The target was a late competence protein from Bacillaceae, or possibly one domain of it.

Target sequence: MSSTTITPQEAELIAKQVKEQLILAQHVAIAHNRNVHIRVDQDTKEFRIRFAIGGDYLVVPFQHSSMLFERMTIFPNSIYFLPNGHPGVSGSFSLRIGDHKYQYTVYLGKGMVAYRKM

Starting binder, a nanobody of 125 residues: QVQLQESGGGLVQPGGSLRLSCAASGFSLSDAGMSWVRQAPGEGREWVSYISSTGKNKYYADSVKGRFTIARDNVKNTLYLLMDSLKSDDTAVYYCARPLAIRVGSPDGSGVLVWGQGTQVTVSS

Folding the sequences together gives this model.
Amino acid sequence: MSSTTITPQEAELIAKQVKEQLILAQHVAIAHNRNVHIRVDQDTKEFRIRFAIGGDYLVVPFQHSSMLFERMTIFPNSIYFLPNGHPGVSGSFSLRIGDHKYQYTVYLGKGMVAYRKM
Amino acid sequence: QVQLQESGGGLVQPGGSLRLSCAASGFSLSDAGMSWVRQAPGEGREWVSYISSTGKNKYYADSVKGRFTIARDNVKNTLYLLMDSLKSDDTAVYYCARPLAIRVGSPDGSGVLVWGQGTQVTVSS
């Protein structure tokens, strides 16, 4: 099992940034009037915001080698946002960063994304 | 201490080739996506290329596509930029960088986690 040292403060900054990337994807869907999909690629260690046609909009390299996304009820790659900004699915996934773990929840109504430390 | 150090720049004639190197210390390149960025005299910076931490995903600016190749050697902790068919407008200081994010198809001002010192490339007849 691989473990890389990271401070709680560094882990929290990364966790917050992942929430911000999900919110950005929502805003990109609205701004471009297109469906926008989340793609986590654990082989390339990248978080991507993508159009279904036209490919990648934003590529965000993992900021720490220990980052691992895990399914709870969904995996992040199930997440997409409609042109009106509403998510197309709801559910939860987790992000492990070193010895720290965060739960993200995507809601179908207002308050689209929340996270908490587990 | 995290550092990036470029080397391999120099003076070349148009049509020539250069190989730039970027040695990383204080972190493992196997854990990082990396970029090359250049800055011509009196101009802003321009993203040149990006490579994912595993090397499986690569992007190039339209201005260099087909002429430049980004590569990495994670064992040597070194990033490379292989430049062929050089033109006078490739003259610039070349930096390696660890980016925060890459907006595909356009420069992204979102920032850089780590910058290198730069190496001068001059293409002159």

Numbering is sequential along each chain, with no antibody numbering scheme. All structures and changes in binding came from computation, not from measurement.

The site centred on a target strand running from Tyr57 to Pro61, together with nearby Glu46 and Asp56. In the binder's CDR3 loop, Ile102 and Val104 made backbone-to-backbone hydrogen bonds with target Val59 and Tyr57, respectively. In CDR2, Tyr50 and Asn57 hydrogen-bonded to target Glu46, and Tyr59 to target Asp56. Each variant was compared with its parent sequence, the best design up to that point.

## Position 57

This variant had aspartate in place of Asn57, which had hydrogen-bonded to target Glu46. Applied to the parent sequence, the mutation was predicted to disfavor binding strongly, and it was dropped. No reliable model of the complex emerged. Aspartate lacks the amide that lets asparagine donate a hydrogen bond, and its negative charge probably repelled the glutamate.

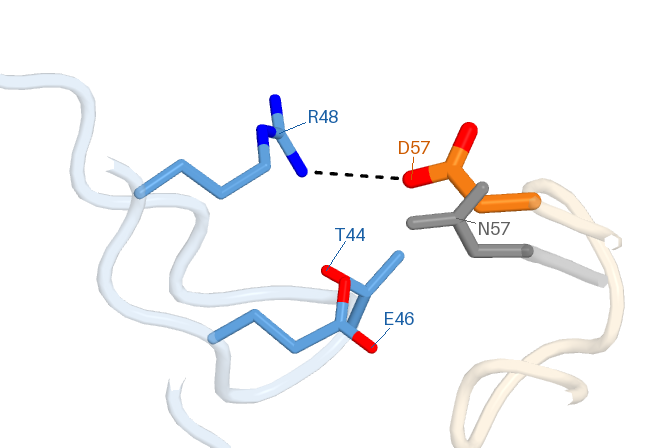
Aspartate in place of Asn57, with the old side chain gray, the new one orange, and target Thr44, Glu46 and Arg48 blue. Only one of the repeated predictions is pictured each time, with dashes for its possible hydrogen bonds; the text goes by what most predictions agree on, which may be fewer bonds.

## Positions 52 and 100

Arginine went in place of Ser52, which had grazed target Thr44 and Glu46, and tyrosine in place of Leu100, which had brushed target Val60, Pro61 and Gln63. Carrying both, the binder formed a far weaker predicted interaction than its parent. It could not be placed with confidence, perhaps because one or both larger side chains lacked room.

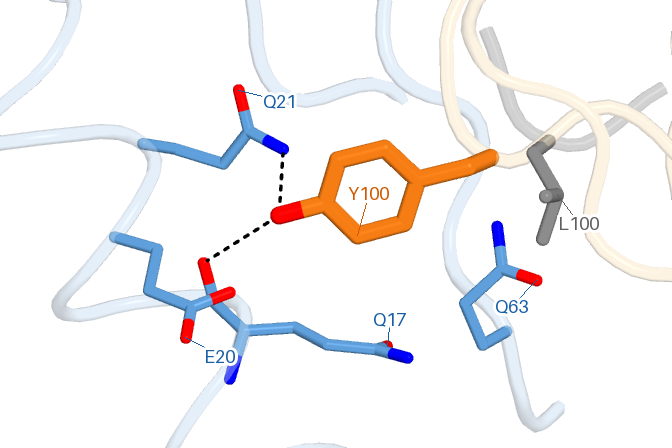
Tyrosine in place of Leu100, with target Gln17, Glu20, Gln21 and Gln63.

## Positions 53 and 54

Here tyrosine stood in place of Ser53 and glutamate in place of Thr54. The serine had lightly touched target Thr44 and Lys45, and the threonine target Asp43 and Thr44. The variant was predicted to bind far worse than the parent sequence. Tyr53 rested against target Thr44 and Lys45, while Glu54 found no lasting partner. Repulsion from target Asp43 may have outweighed the added packing.

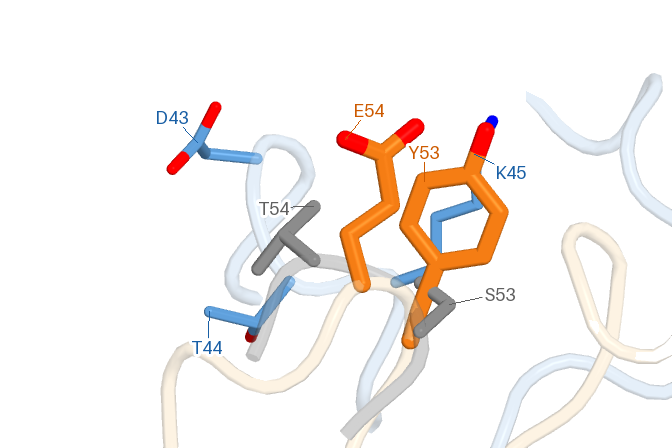
Tyrosine and glutamate in place of Ser53 and Thr54, with target Asp43, Thr44 and Lys45.

## Positions 31 and 102

The mutations were histidine in place of Asp31, a CDR1 residue hydrogen-bonded to target Ser65, and tyrosine in place of Ile102, the backbone partner of target Val59. Together they were computed to disfavor binding heavily. Without a trustworthy pose, the cause remained open, though either hydrogen bond could have been disturbed.

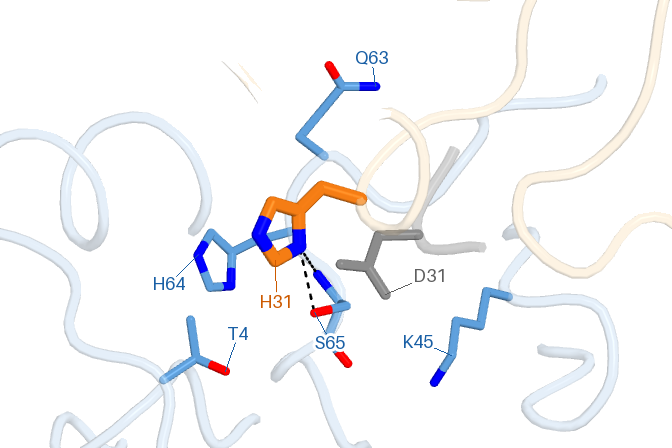
Histidine in place of Asp31, with target Gln63, His64 and Ser65.

## Positions 102 and 103

Arginine went in place of Ile102, whose backbone had paired with target Val59, and isoleucine in place of Arg103, which had lain against target Tyr57 and hydrogen-bonded to it. The modelled interaction was far weaker than the parent's, and the binder's position was uncertain. Isoleucine favors an extended backbone, so losing it at 102 may have loosened the strand pairing.

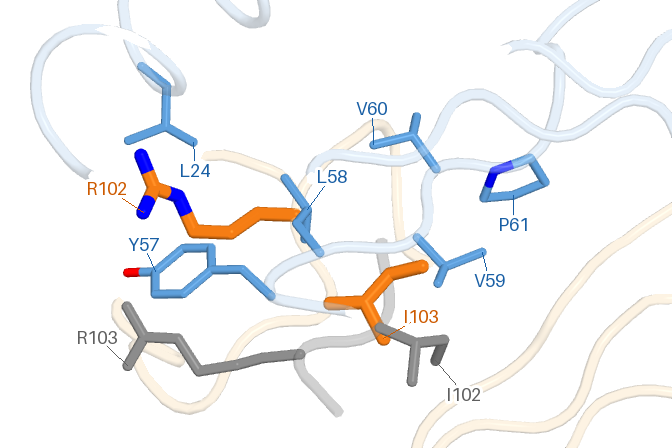
Arginine and isoleucine in place of Ile102 and Arg103, with target Leu24 and Tyr57 to Pro61.

## Positions 54 and 103

This variant carried isoleucine in place of Thr54, at the fringe of target Asp43 and Thr44, and tyrosine in place of Arg103, the partner of target Tyr57. It was predicted to bind like the parent sequence, which was retained. Ile54 settled against target Asp43 and Thr44, and Tyr103 against target Leu24, Tyr57 and Leu58. The extra packing may have just offset the arginine's lost hydrogen bond.

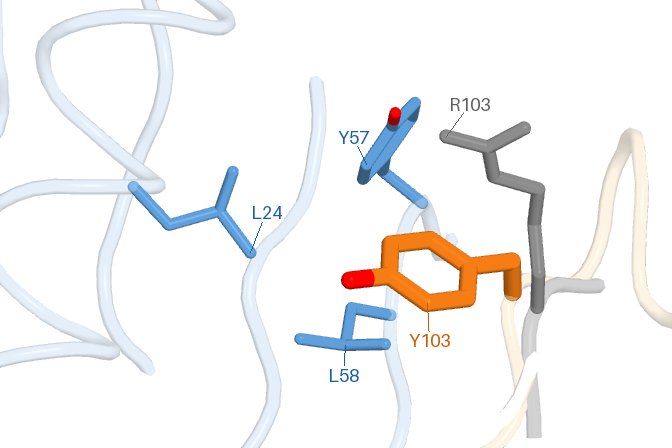
Tyrosine in place of Arg103, with target Leu24, Tyr57 and Leu58.

## Positions 56 and 99

Threonine stood in place of Lys56, which had skimmed target Asp43 and Thr44, and tryptophan in place of Pro99, which had just reached target Pro61. Applied to the parent sequence, the pair disfavored predicted binding. The binder adopted another pose, with Trp99 against target Ile30 and Thr56 making no stable contact. The large indole ring may not have fitted the original arrangement.

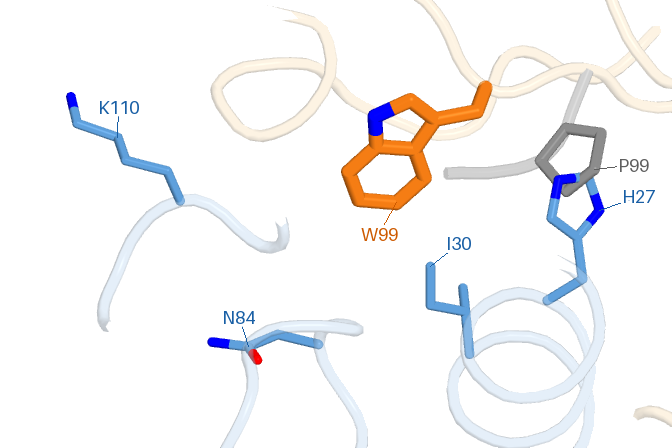
Tryptophan in place of Pro99, with target His27 and Ile30 and the parent overlaid on the new pose.

## Positions 33 and 100

Glutamate went in place of Gly33 and proline in place of Leu100. Both old residues had grazed target Pro61, and the leucine also target Val60 and Gln63. The computed interaction was much weaker than the parent's. In a changed pose, Glu33 lay near the like-charged target Glu20, and Pro100 held no steady contact. A bulky acid or a kinked backbone could each have spoiled the original fit.

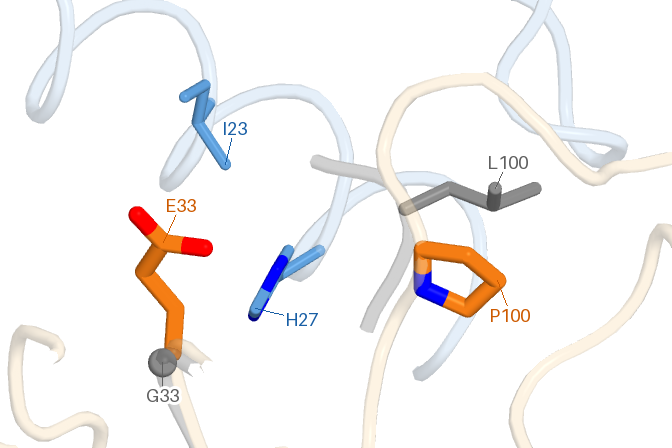
Glutamate and proline in place of Gly33 and Leu100, with target Ile23 and His27 and the parent overlaid on the new pose.

## Positions 53 and 102

This variant had glycine in place of Ser53, a marginal neighbour of target Thr44 and Lys45, and arginine in place of Ile102, which had paired with target Val59. It was predicted to bind far worse than its parent and gave no dependable pose. Suspicion again fell on Arg102, although glycine might also have loosened CDR2.

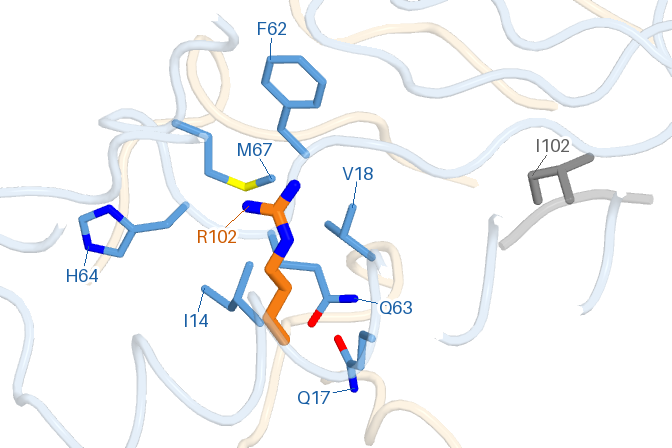
Arginine in place of Ile102, with the variant laid onto the parent's pose and target residues including Phe62, Gln63 and His64.

## Positions 102 and 106

Arginine in place of Ile102, opposite target Val59, was now combined with glycine in place of Ser106, which had no consistent target contact. The pair was predicted to disfavor binding greatly, and the complex was again poorly defined. Arg102 had fared alike with three different companions, making it the likely cause, though it was never tested alone.

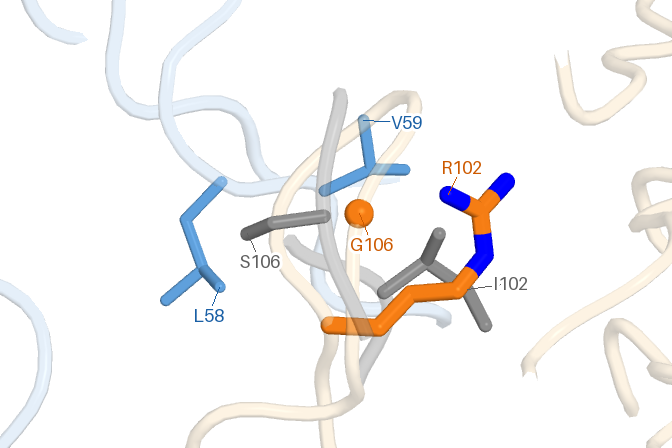
Arginine and glycine in place of Ile102 and Ser106, with target Leu58 and Val59.

## Positions 58 and 101

Threonine went in place of Lys58, which had no regular target partner, and phenylalanine in place of Ala101, which had rested on target Leu58. Carrying both, the binder formed a stronger predicted interaction and became the parent sequence. Thr58 remained unengaged, while Phe101 lay against target Leu58. The ring probably buried more nonpolar surface than the methyl group had, though an indirect contribution from Thr58 could not be excluded.

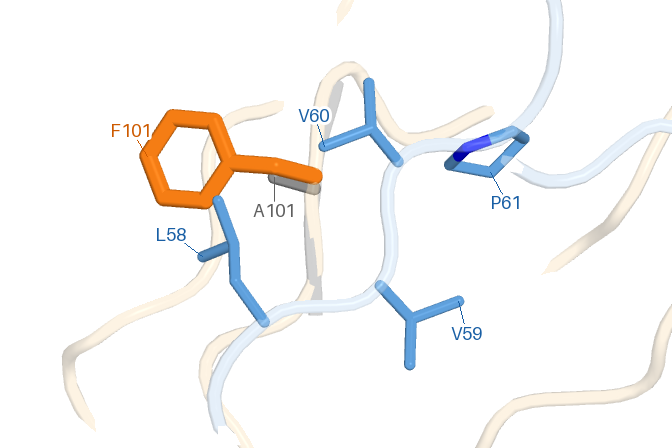
Phenylalanine in place of Ala101, with target Leu58, Val59, Val60 and Pro61.

## Position 103

The only mutation was isoleucine in place of Arg103, which in this parent leaned on target Tyr57. The variant was expected to bind like its parent and was not kept. Ile103 contacted target Tyr57 and Leu58, suggesting that nonpolar packing sufficed here without a positive charge.

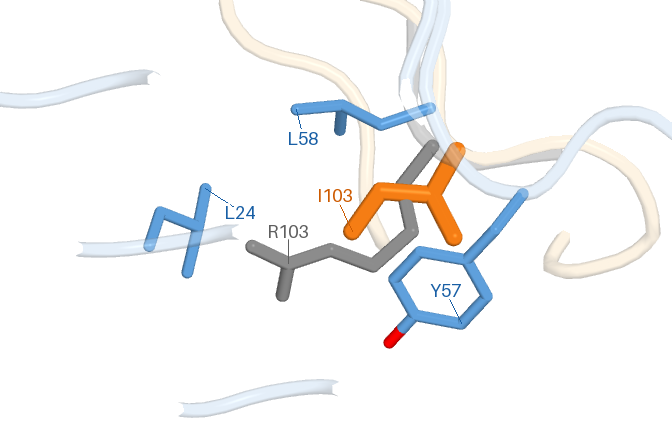
Isoleucine in place of Arg103, with target Leu24, Tyr57 and Leu58.

## Position 33

Alanine stood in place of Gly33, which had scarcely reached target Pro61. Applied to the parent sequence, the mutation favored predicted binding, and it was carried forward. Ala33 packed against target Pro61, while Phe101 gained contact with target Val60 and Ile102 added packing against target Val59. The methyl group seemingly filled a small gap and helped CDR3 sit closer along the strand.

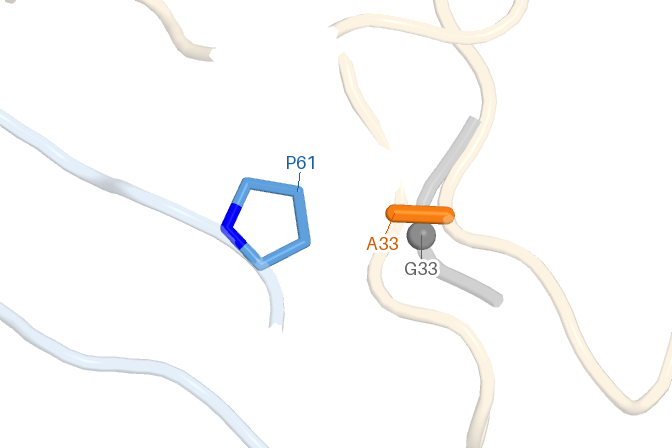
Alanine in place of Gly33, with target Pro61.

## Positions 99 and 101

Isoleucine went in place of Pro99, at the edge of target Pro61, and alanine in place of Phe101, which had covered target Leu58 and Val60. The modelled interaction was far weaker than the parent's. Ile99 pressed on target Pro61, but Ala101 only skimmed the strand. Binder Tyr50 and Tyr59 also lost their packing against target Val59 and Asp56, respectively. This fitted an anchoring role for Phe101, although removing the rigid proline may have mattered too.

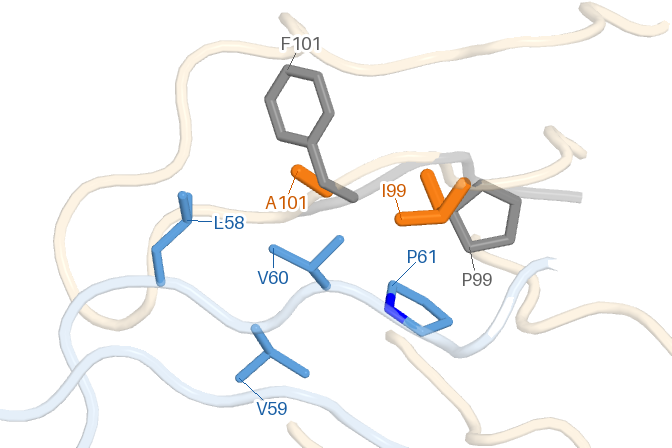
Isoleucine and alanine in place of Pro99 and Phe101, with target Leu58 to Pro61.

## Positions 50 and 103

This variant had proline in place of Tyr50 and tyrosine in place of Arg103. Tyr50 had hydrogen-bonded to target Glu46 and contacted target Val59 and Pro61, while Arg103 had bonded to target Tyr57. The variant was predicted to bind far worse than its parent, with no credible pose. Since Tyr103 had been tolerated earlier, the likelier cause was proline, which removed both the aromatic ring and its hydroxyl.

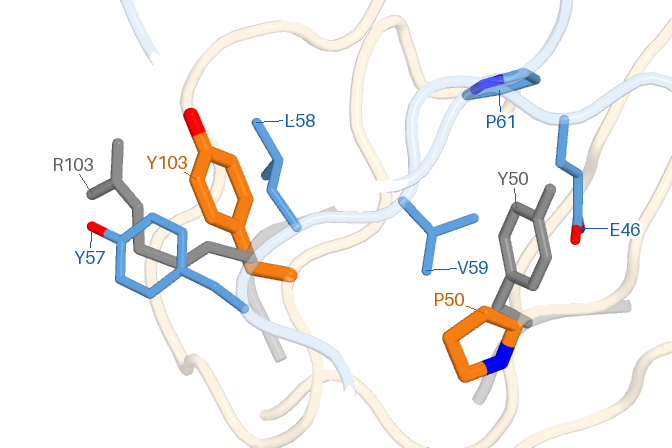
Proline and tyrosine in place of Tyr50 and Arg103, with target Glu46, Tyr57, Val59 and Pro61.

## Positions 54 and 101

Tyrosine stood in place of Thr54, by now resting on target Thr44, and isoleucine in place of Phe101, which had spanned target Leu58 and Val60. Together they were computed to disfavor binding sharply. The binder shifted, leaving Tyr54 grazing target Lys16, Ile101 without a stable partner and Asn57 no longer against target Thr44. Isoleucine may have lacked the ring's reach, or Tyr54 may have been too bulky.

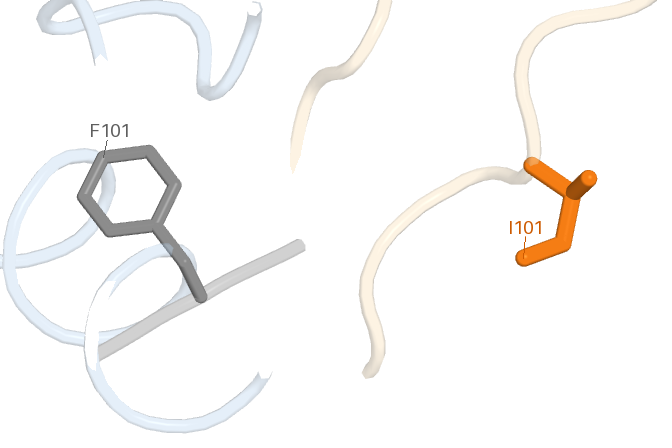
Isoleucine in place of Phe101, with the parent overlaid on the new pose and no target residue near enough to draw.

## Positions 53 and 103

Alanine went in place of Ser53, which had brushed target Thr44 and Lys45, and isoleucine in place of Arg103, which had packed against and hydrogen-bonded to target Tyr57. Carrying both, the binder formed a stronger predicted interaction than its parent and was kept. Ala53 only grazed target Thr44, and Ile103 lay against target Tyr57 without the hydrogen bond. These contacts did not explain the gain. Ile103 alone had been neutral in an earlier parent, so Ala53 or the combination, perhaps aided by Ala33, may have been responsible.

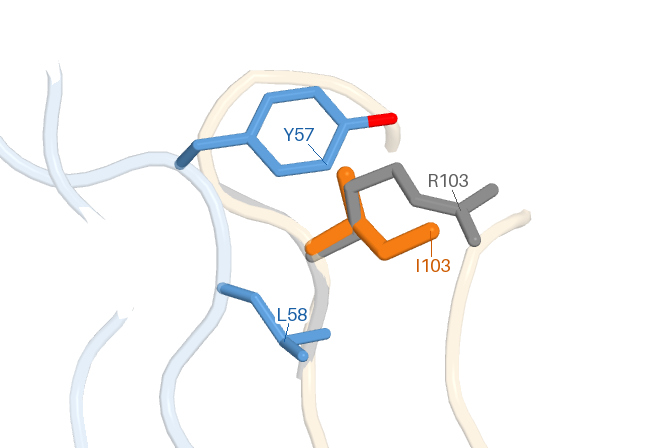
Isoleucine in place of Arg103, with target Tyr57 and Leu58.

## What the predictions favored

That variant was the best overall, predicted to bind far better than the starting binder through a confidently modelled interface. Its accumulated mutations gave it Ala33, Ala53, Thr58, Phe101 and Ile103.

Final sequence: QVQLQESGGGLVQPGGSLRLSCAASGFSLSDAAMSWVRQAPGEGREWVSYISATGKNTYYADSVKGRFTIARDNVKNTLYLLMDSLKSDDTAVYYCARPLFIIVGSPDGSGVLVWGQGTQVTVSS

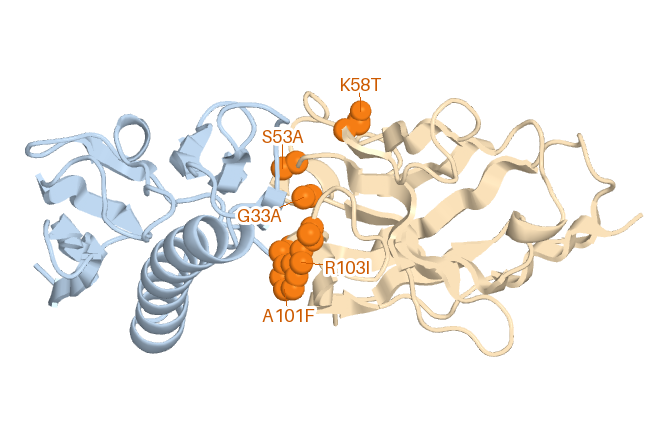
The whole final complex, with the target pale blue, the binder pale orange and side chains that differ from the start as orange spheres.

The predictions favored a binder that paired its backbone with the target strand and covered it with nonpolar side chains. Ile102 and Val104 supplied the pairing with target Val59 and Tyr57, an aromatic ring at 101 spanned target Leu58 and Val60, and a small methyl group at 33 met target Pro61. Position 103 accepted varied side chains that could lie against target Tyr57.

On the polar side, the favored design offered hydrogen-bond donors and a positive charge to the target's acids. Binder Tyr50 and Asn57 met target Glu46, Tyr59 met target Asp56, and Lys56 formed a salt bridge with target Asp43, while position 53 stayed small.

The clearest thing to avoid was an acid at binder position 57. With less certainty, because the mutations came in pairs, the predictions also argued against glutamate at 33 or 54, arginine or tyrosine at 102, proline at 50 or 100, bulky replacements at 52, 53, 99 or 100, and giving up the ring at 101.